A tyrosine on a β-strand of UmuD, a subunit of DNA polymerase V from Enterobacteriaceae, lay where two loops of a designed nanobody met the target. Structures and outcomes alike were computed rather than measured, each effect coming from a comparison of predicted interfaces.

Target sequence: MGFHIPASDYAVERLSLDSRLIPRPTSTYIMQSAETIWRVGIMKDAMLVVDSAATPVDGSIVVCQLNDELRLKRLRFSPVRCIEDLNYPDRHQMLTSETLIMGVVTYIINDARSAELDDCPVI

Starting nanobody: EVQVVESGGGLVQPGGSLRLSCAASGFTSPVGILLIGWYRQAPGNQHERVAIINSDGSANYPDSVKGRFTISRDNAKNTGYLQMNSLKSEDTAVYYCATVHPDSNGFLQKYWGQGTQVTVSS

Computed backbone of the complex, before any changes:
């Protein structure tokens, strides 16, 4: 008796971040941070994976349309429904019908080598 | 290639109505249009937002047009609409549509149309 090993058993699968990070590609988009937000670990030029179909919970980082700009805020439900500044949680504003939430940040992807390109190493 | 085309502008008497259309085409992302916005610019002025609508249909307006203008959208046609009622001479401007959706690399981008003239005069 011999073994039969089909040729397809030797296929090499490519590592893909899409399949690991983006379970809902029809509602997921990317933004790039224009600034460093130290308190939550977002570096300048970080890629932010945002899911517009994700249901936010207390403490979610969300993308908001505010005054014709897209801003990152922390959503809070308790004690009141509000959006907080990510660096300064005491700076907040109430959710209103004019606050458009465009999705939940699901991943923050920092380029670990970005500071090396600025001629001023972080270390 | 992404294109955004406005239509429906024209000349109308004060108190009249117009309906503007904004048709988007050429986007390749599986994510549809997240936001559709209408903006206007009169000569010598900066752009003013007059309406914005999210993918779920929620919308907002500045006080200058609230109650007179209504934004809507048809997601199947990738088209937005601005119903403008009770028009005033102050509403005379070039009206621009903007759409927000991802590019082919998944990065969120804003796309502008060329504008359509609305003139309210007796």
């Amino acid at each position: 008796m011999g073994f039969h090993i089909p040729a397809s058993d030797y296929a090499v699968e490519r590592l893909s971040l899409d399949s690991r990070l983006i379970p809902r590609p029809t509602s997921t988009y990317i933004m790039q941070s224009a600034e460093t937000i130290w308190r939550v670990g977002i570096m300048k030029d970080a890629m932010l994976v945002v899911d517009s179909a994700a249901t936010p919970v207390d403490g979610s980082i969300v993308v908001c349309q505010l005054n014709d700009e897209l801003r990152l805020k922390r959503l809070r439900f308790s004690p009141v429904r509000c959006i907080e500044d990510l660096n300064y949680p005491d700076r907040h504003q109430m959710l209103t019908s004019e606050t458009l939430i465009m999705g939940v940040v699901t991943y923050i992807i920092n380029d670990a080598r970005s500071a090396e390109l600025d001629d001023c190493p972080v270390i | 290639e992404v294109q955004v085309v406005e239509s429906g502008g024209g000349l109308v008497q004060p108190g009249g109505s117009l309906r503007l259309s904004c048709a988007a085409s050429g986007f390749t992302s599986p994510v549809g249009i997240l936001l559709i916005g209408w903006y206007r610019q009169a000569p010598g002025n900066q752009h003013e937002r007059v309406a914005i609508i999210n993918s779920d249909g929620s919308a907002n307006y500045p006080d200058s047009v609230k109650g007179r203008f209504t934004i809507s959208r048809d997601n199947a046609k990738n088209t937005g609409y601005l119903q403008m009622n009770s028009l005033k001479s102050e509403d005379t401007a070039v009206y621009y549509c903007a759409t927000v959706h991802p590019d082919s690399n998944g990065f969120l981008q804003k796309y502008w149309g060329q504008g359509t003239q609305v003139t309210v005069s007796s």

Residues are numbered sequentially along each chain, not by an antibody scheme. That tyrosine, the target's Tyr29, touched the binder's Leu34 in CDR1 and Pro102 and Leu108 in CDR3. Each step mutated the parent, the best design so far.

Step 1 changed asparagine 54 to tyrosine and leucine 108 to valine. Asn54, in CDR2, had hydrogen-bonded to the backbone of target Ile101, while Leu108 lay against target Tyr29 and Met31 and paired its backbone with Ile30. The predicted effect was strongly negative. No reliable pose emerged, so contacts could not explain the loss.

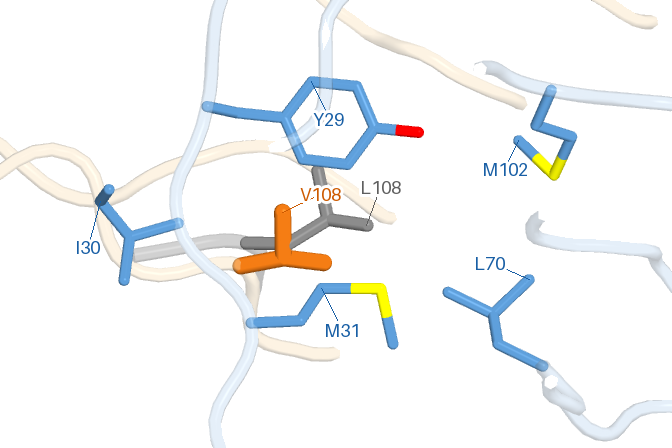
Leucine 108 to valine near target Tyr29, Ile30 and Met31, with the old side chain gray, the new one orange and target residues blue. Only one of the repeated predictions is pictured each time, with dashes for its possible hydrogen bonds; some don't hold up in repeat predictions, and the text doesn't count them.

Step 2 combined leucine 35 to valine in CDR1 with glycine 106 to serine in CDR3. Leu35 had rested on target Gln65 and Met102, and Gly106 had shared a backbone hydrogen bond with target Ile30. The pair came out far behind in the prediction. The binder could not be placed with confidence, and either mutation might have been responsible.

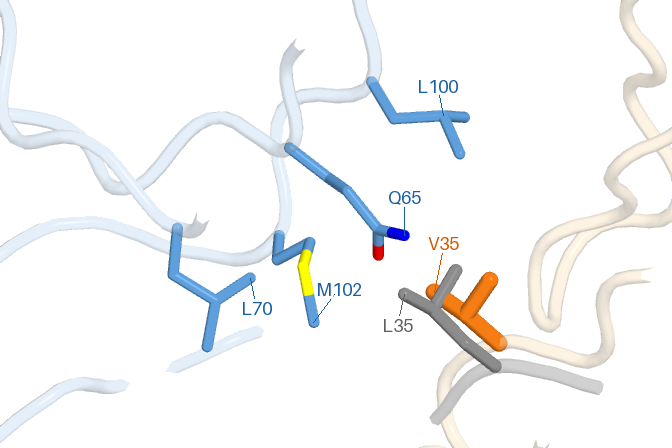
Leucine 35 to valine, with target Gln65 and Met102.

Step 3 changed leucine 35 to alanine, beside target Gln65 and Met102, and asparagine 60 to serine in CDR2, where Asn60 had bonded to the backbone of target Glu98. The variant underperformed in silico. Ser60 bonded to the backbone of target Ser97 instead, while Ala35 only grazed target Met102, which binder Leu34 no longer reached. Lost hydrophobic cover of that methionine was a plausible cause.

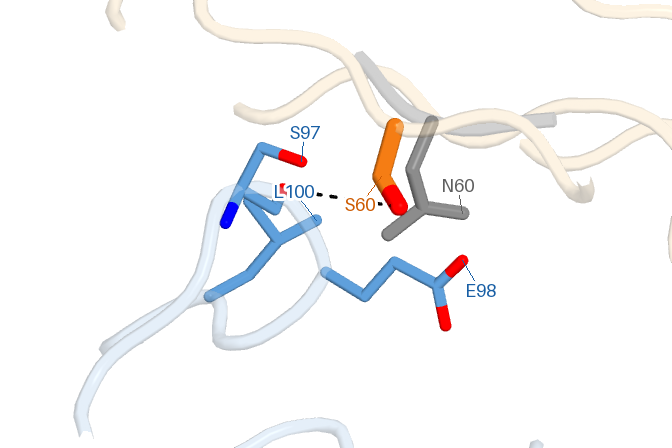
Asparagine 60 to serine, with target Ser97, Glu98 and Leu100.

Step 4 mutated serine 55 to lysine, at a CDR2 position with no consistent target contact. This was predicted to strengthen binding, and the variant became the parent. The longer side chain just brushed target Thr26, too little to explain the gain.

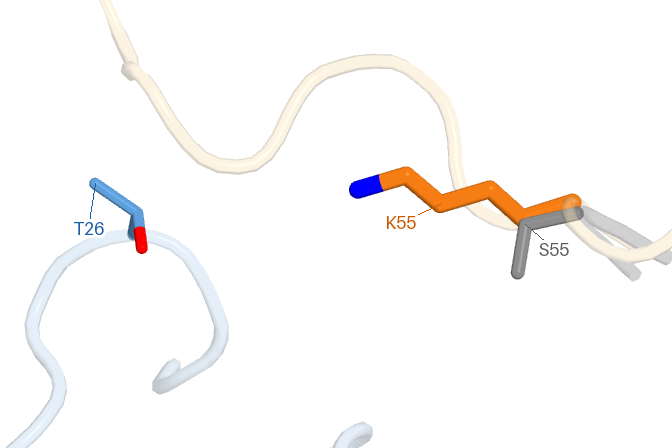
Serine 55 to lysine, with target Thr26.

Step 5 changed leucine 35 to tyrosine, again at the contact with target Gln65 and Met102. The predicted effect was negative. Tyr35 kept the glutamine but lost the methionine, and binder Asn54 lost its bond to target Ile101. A rigid, hydroxyl-bearing ring probably fitted here less well than leucine.

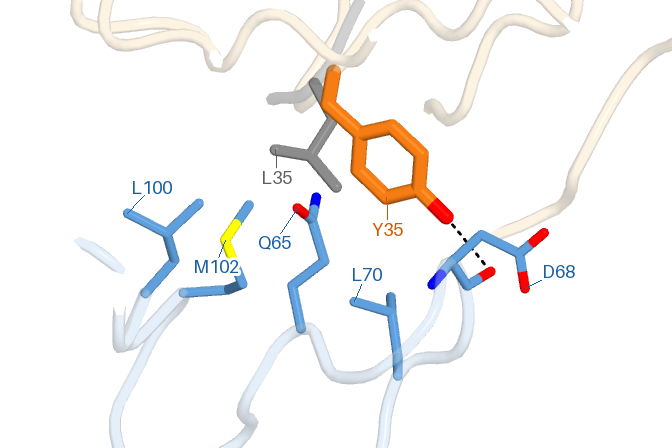
Leucine 35 to tyrosine, with target Gln65, Leu70 and Met102.

Step 6 took valine 31 to tyrosine in CDR1, where Val31 touched target Ser27. The mutation was predicted to be tolerated, without gain, and the parent stood. Tyr31 lay against target Pro25 and Thr26, and the pose shifted. New hydrogen bonds to target Tyr29, Gln65 and Asp68 may have been offset by lost packing at binder Pro30, Leu35 and Ile52.

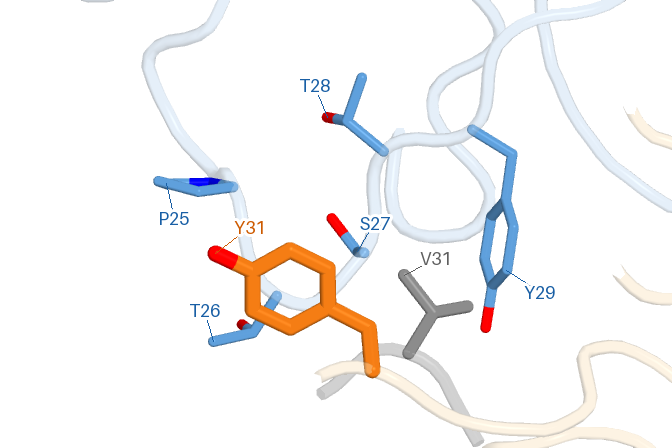
Valine 31 to tyrosine, with target Pro25 through Tyr29.

Step 7 paired isoleucine 52 to leucine with asparagine 60 to arginine, both in CDR2. Ile52 had contacted target Gln65 and Leu100, and Asn60 target Glu98. The variant came out about level in the prediction and was not kept. Leu52 held the same partners and Arg60 bonded to the backbones of target Ser97 and Glu98, perhaps balancing contacts lost by binder Leu35 and Asn54.

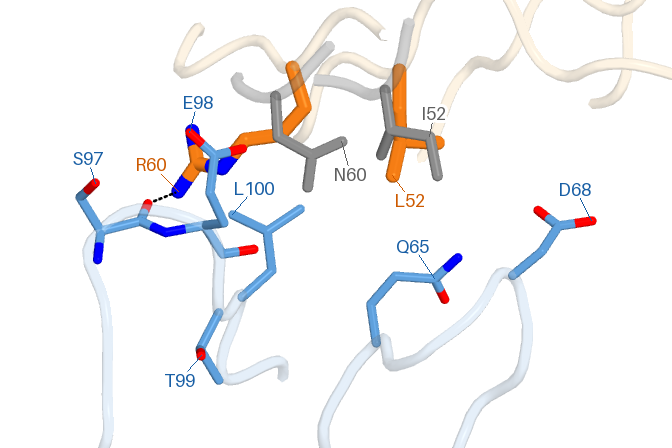
Asparagine 60 to arginine and isoleucine 52 to leucine, with target Gln65, Ser97, Glu98 and Leu100.

Step 8 changed lysine 110 to histidine in CDR3, where Lys110 lightly touched target Asp68. This was predicted to weaken binding. His110 skimmed target Leu70 instead. Since histidine is shorter and mostly uncharged, an attraction to the aspartate may have been lost.

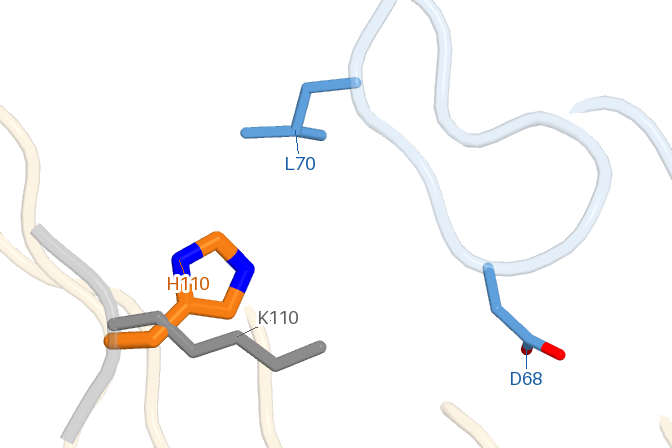
Lysine 110 to histidine, with target Asp68 and Leu70.

Step 9 introduced valine 31 to asparagine and phenylalanine 107 to tyrosine. Val31 had met target Ser27, and Phe107, in CDR3, had covered target Ile30 and Met47. The combination was predicted to be severely damaging. Asn31 bonded to the backbones of target Pro25, Thr26 and Thr28, while Tyr107 exchanged target Met47 for Gln32, and binder Pro30 and Leu35 lost some packing. Stripping water from the new polar groups may have cost more than the bonds repaid, though neither mutation was tested alone.

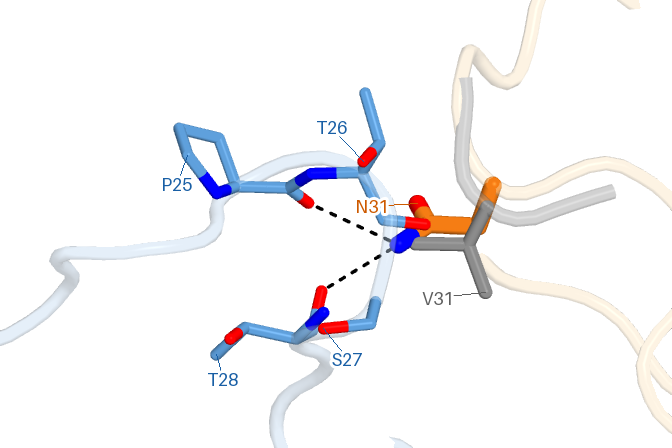
Valine 31 to asparagine, with target Pro25 through Thr28.

Step 10 changed isoleucine 52 to glutamate and phenylalanine 107 to tryptophan. The isoleucine had lain on target Gln65 and Leu100, the phenylalanine on target Ile30 and Met47. This design outperformed the parent in silico and replaced it. Glu52 hydrogen-bonded to target Gln65, despite the nearby negative charge of target Asp68, and Trp107 extended the ring's contacts to target Met31 and Gln32. Either change could have supplied the gain.

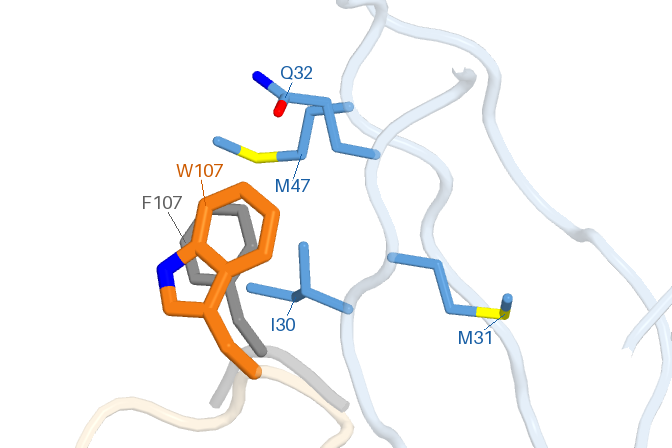
Phenylalanine 107 to tryptophan, with target Ile30, Met31, Gln32 and Met47.

Step 11 combined asparagine 54 to leucine with leucine 108 to valine. Asn54 had touched target Leu100 and bonded to Ile101, and Leu108 had lain along target Tyr29 to Met31. The pair came out behind in the prediction. Leu54 packed against target Leu100 and Met102, but its side chain could not hydrogen-bond. Val108 kept its partners, yet binder Pro102 left target Tyr29 and binder Gly106 lost its backbone bond. Added hydrophobic contact apparently did not make up for these losses.

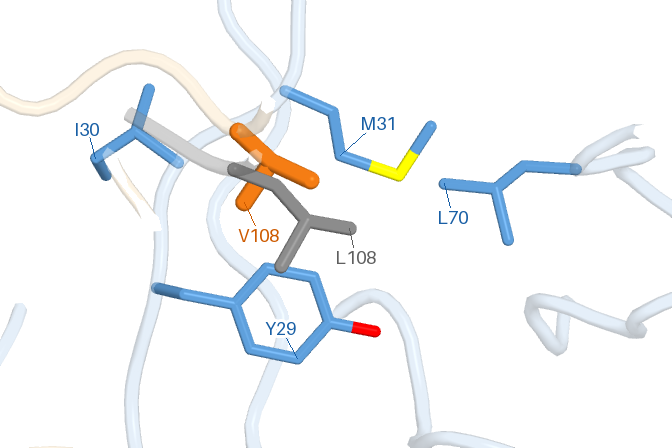
Leucine 108 to valine, with target Tyr29, Ile30, Met31 and Leu70.

Step 12 returned tryptophan 107 to phenylalanine, where the larger ring had spanned target Ile30, Met31, Gln32 and Met47. The predicted effect was about neutral, and the parent kept Trp107. Phe107 held only target Ile30 and Met47, suggesting that this hydrophobic patch sufficed and that Glu52 had supplied most of the gain in step 10.

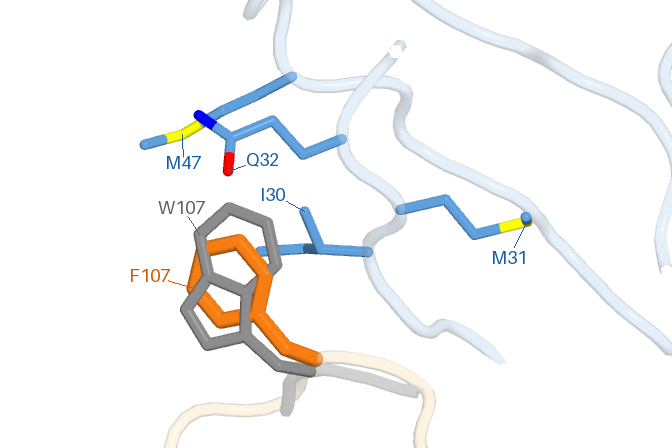
Tryptophan 107 to phenylalanine, with target Ile30, Met31, Gln32 and Met47.

Step 13 changed leucine 34 to phenylalanine and leucine 35 to phenylalanine. The first had contacted target Tyr29, the second target Gln65 and Met102. The variant underperformed by a wide margin in silico. Adjacent rings may have crowded the interface, but there was no dependable pose to check this against.

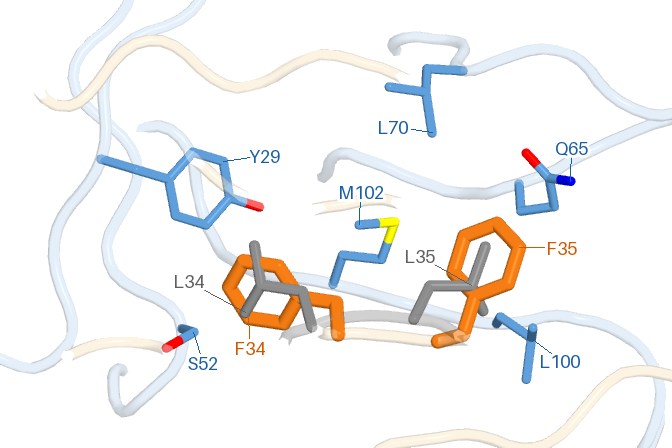
Leucine 34 to phenylalanine and leucine 35 to phenylalanine, with target Tyr29, Gln65 and Met102.

Step 14 reverted glutamate 52 to isoleucine and lysine 55 to serine. Glu52 had bonded to target Gln65, and Lys55 had grazed target Thr26 and Ser52. Together the mutations were predicted to weaken binding. Ile52 regained target Leu100 but gave up the hydrogen bond, and Ser55 found no lasting partner. This agreed with the earlier evidence for both parental residues, without separating their contributions.

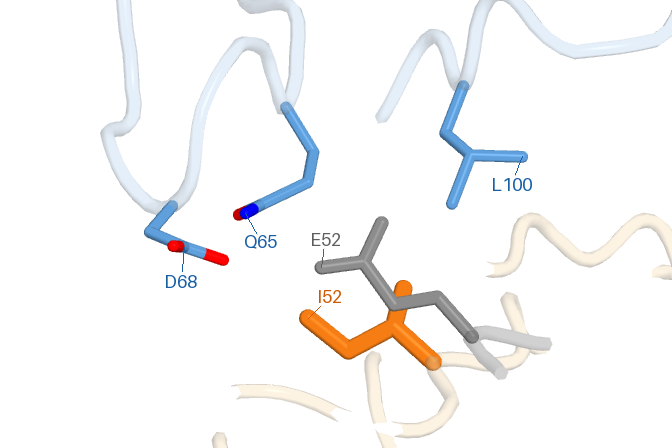
Glutamate 52 to isoleucine, with target Gln65, Asp68 and Leu100.

Step 15 took aspartate 56 to histidine in CDR2 and valine 100 to arginine in CDR3. Asp56 had lacked a stable contact, and Val100 had scarcely reached target Met102. The pair was predicted to be advantageous and was carried forward. Arg100 bonded to target Gln65 and the backbone of Asp68, and lay against target Leu70. His56 bonded to the backbone of target Ser52, a residue that binder Lys55 now also hydrogen-bonded. These bonds, and a positive charge near the binder's Glu52 and target's Asp68, may all have helped.

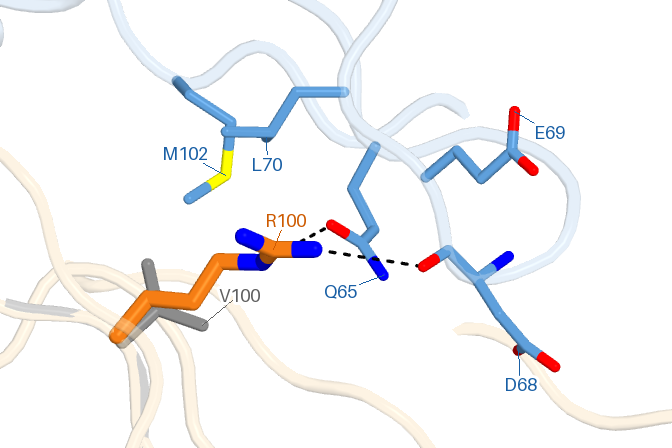
Valine 100 to arginine, with target Gln65, Asp68 and Leu70.

Step 16 changed histidine 56 to glycine, at the bond to the backbone of target Ser52. The mutation was predicted to be tolerated but no better, leaving the parent in place. Gly56 made no persistent contact, so the histidine's bond seemed dispensable. The preceding gain more likely came from Arg100, or from removing Asp56.

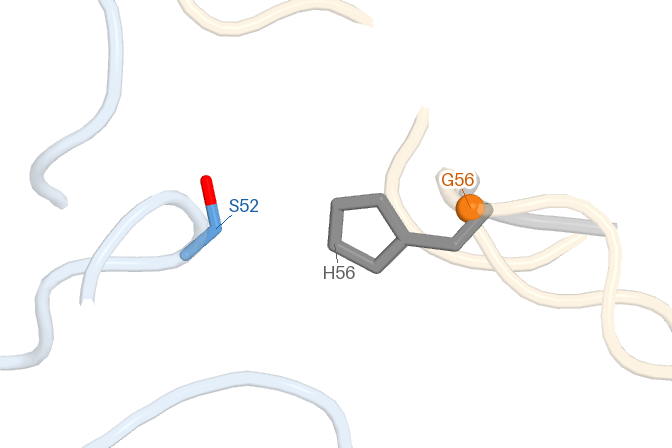
Histidine 56 to glycine, with target Ser52.

The best design overall was that of step 15, carrying Glu52, Lys55, His56, Arg100 and Trp107. It came out far ahead of the start in the prediction, with a confidently modelled interface.

Final sequence: EVQVVESGGGLVQPGGSLRLSCAASGFTSPVGILLIGWYRQAPGNQHERVAEINKHGSANYPDSVKGRFTISRDNAKNTGYLQMNSLKSEDTAVYYCATRHPDSNGWLQKYWGQGTQVTVSS

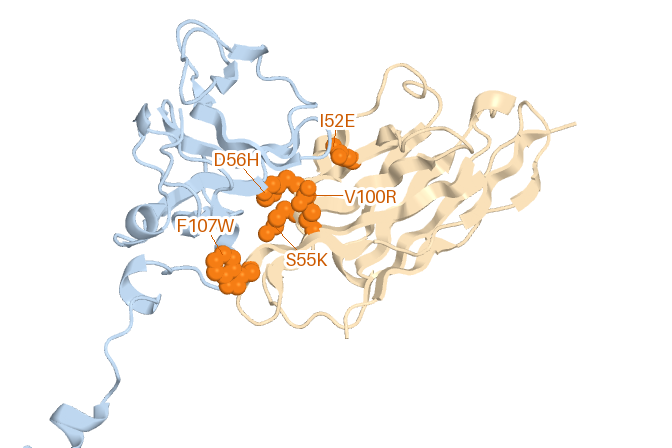
The final complex, with the target pale blue, the binder pale orange and side chains that differ from the start as orange spheres.

Against this target, the predictions favored hydrophobic packing flanked by well-placed polar groups. In the binder, Gly106 and Leu108 paired with the backbone of target Ile30, phenylalanine or tryptophan at 107 covered target Ile30 and Met47, and leucines at 34 and 35 met target Tyr29 and Met102. Glutamate at 52 and arginine at 100 suited target Gln65, lysine was preferred at 55 and 110, and position 56 needed no side chain. The predictions disfavored tyrosine at 35, histidine at 110 and, on evidence from paired mutations only, other replacements of Leu34, Leu35, Asn54, Gly106 or Leu108, as well as Asn31 combined with Tyr107.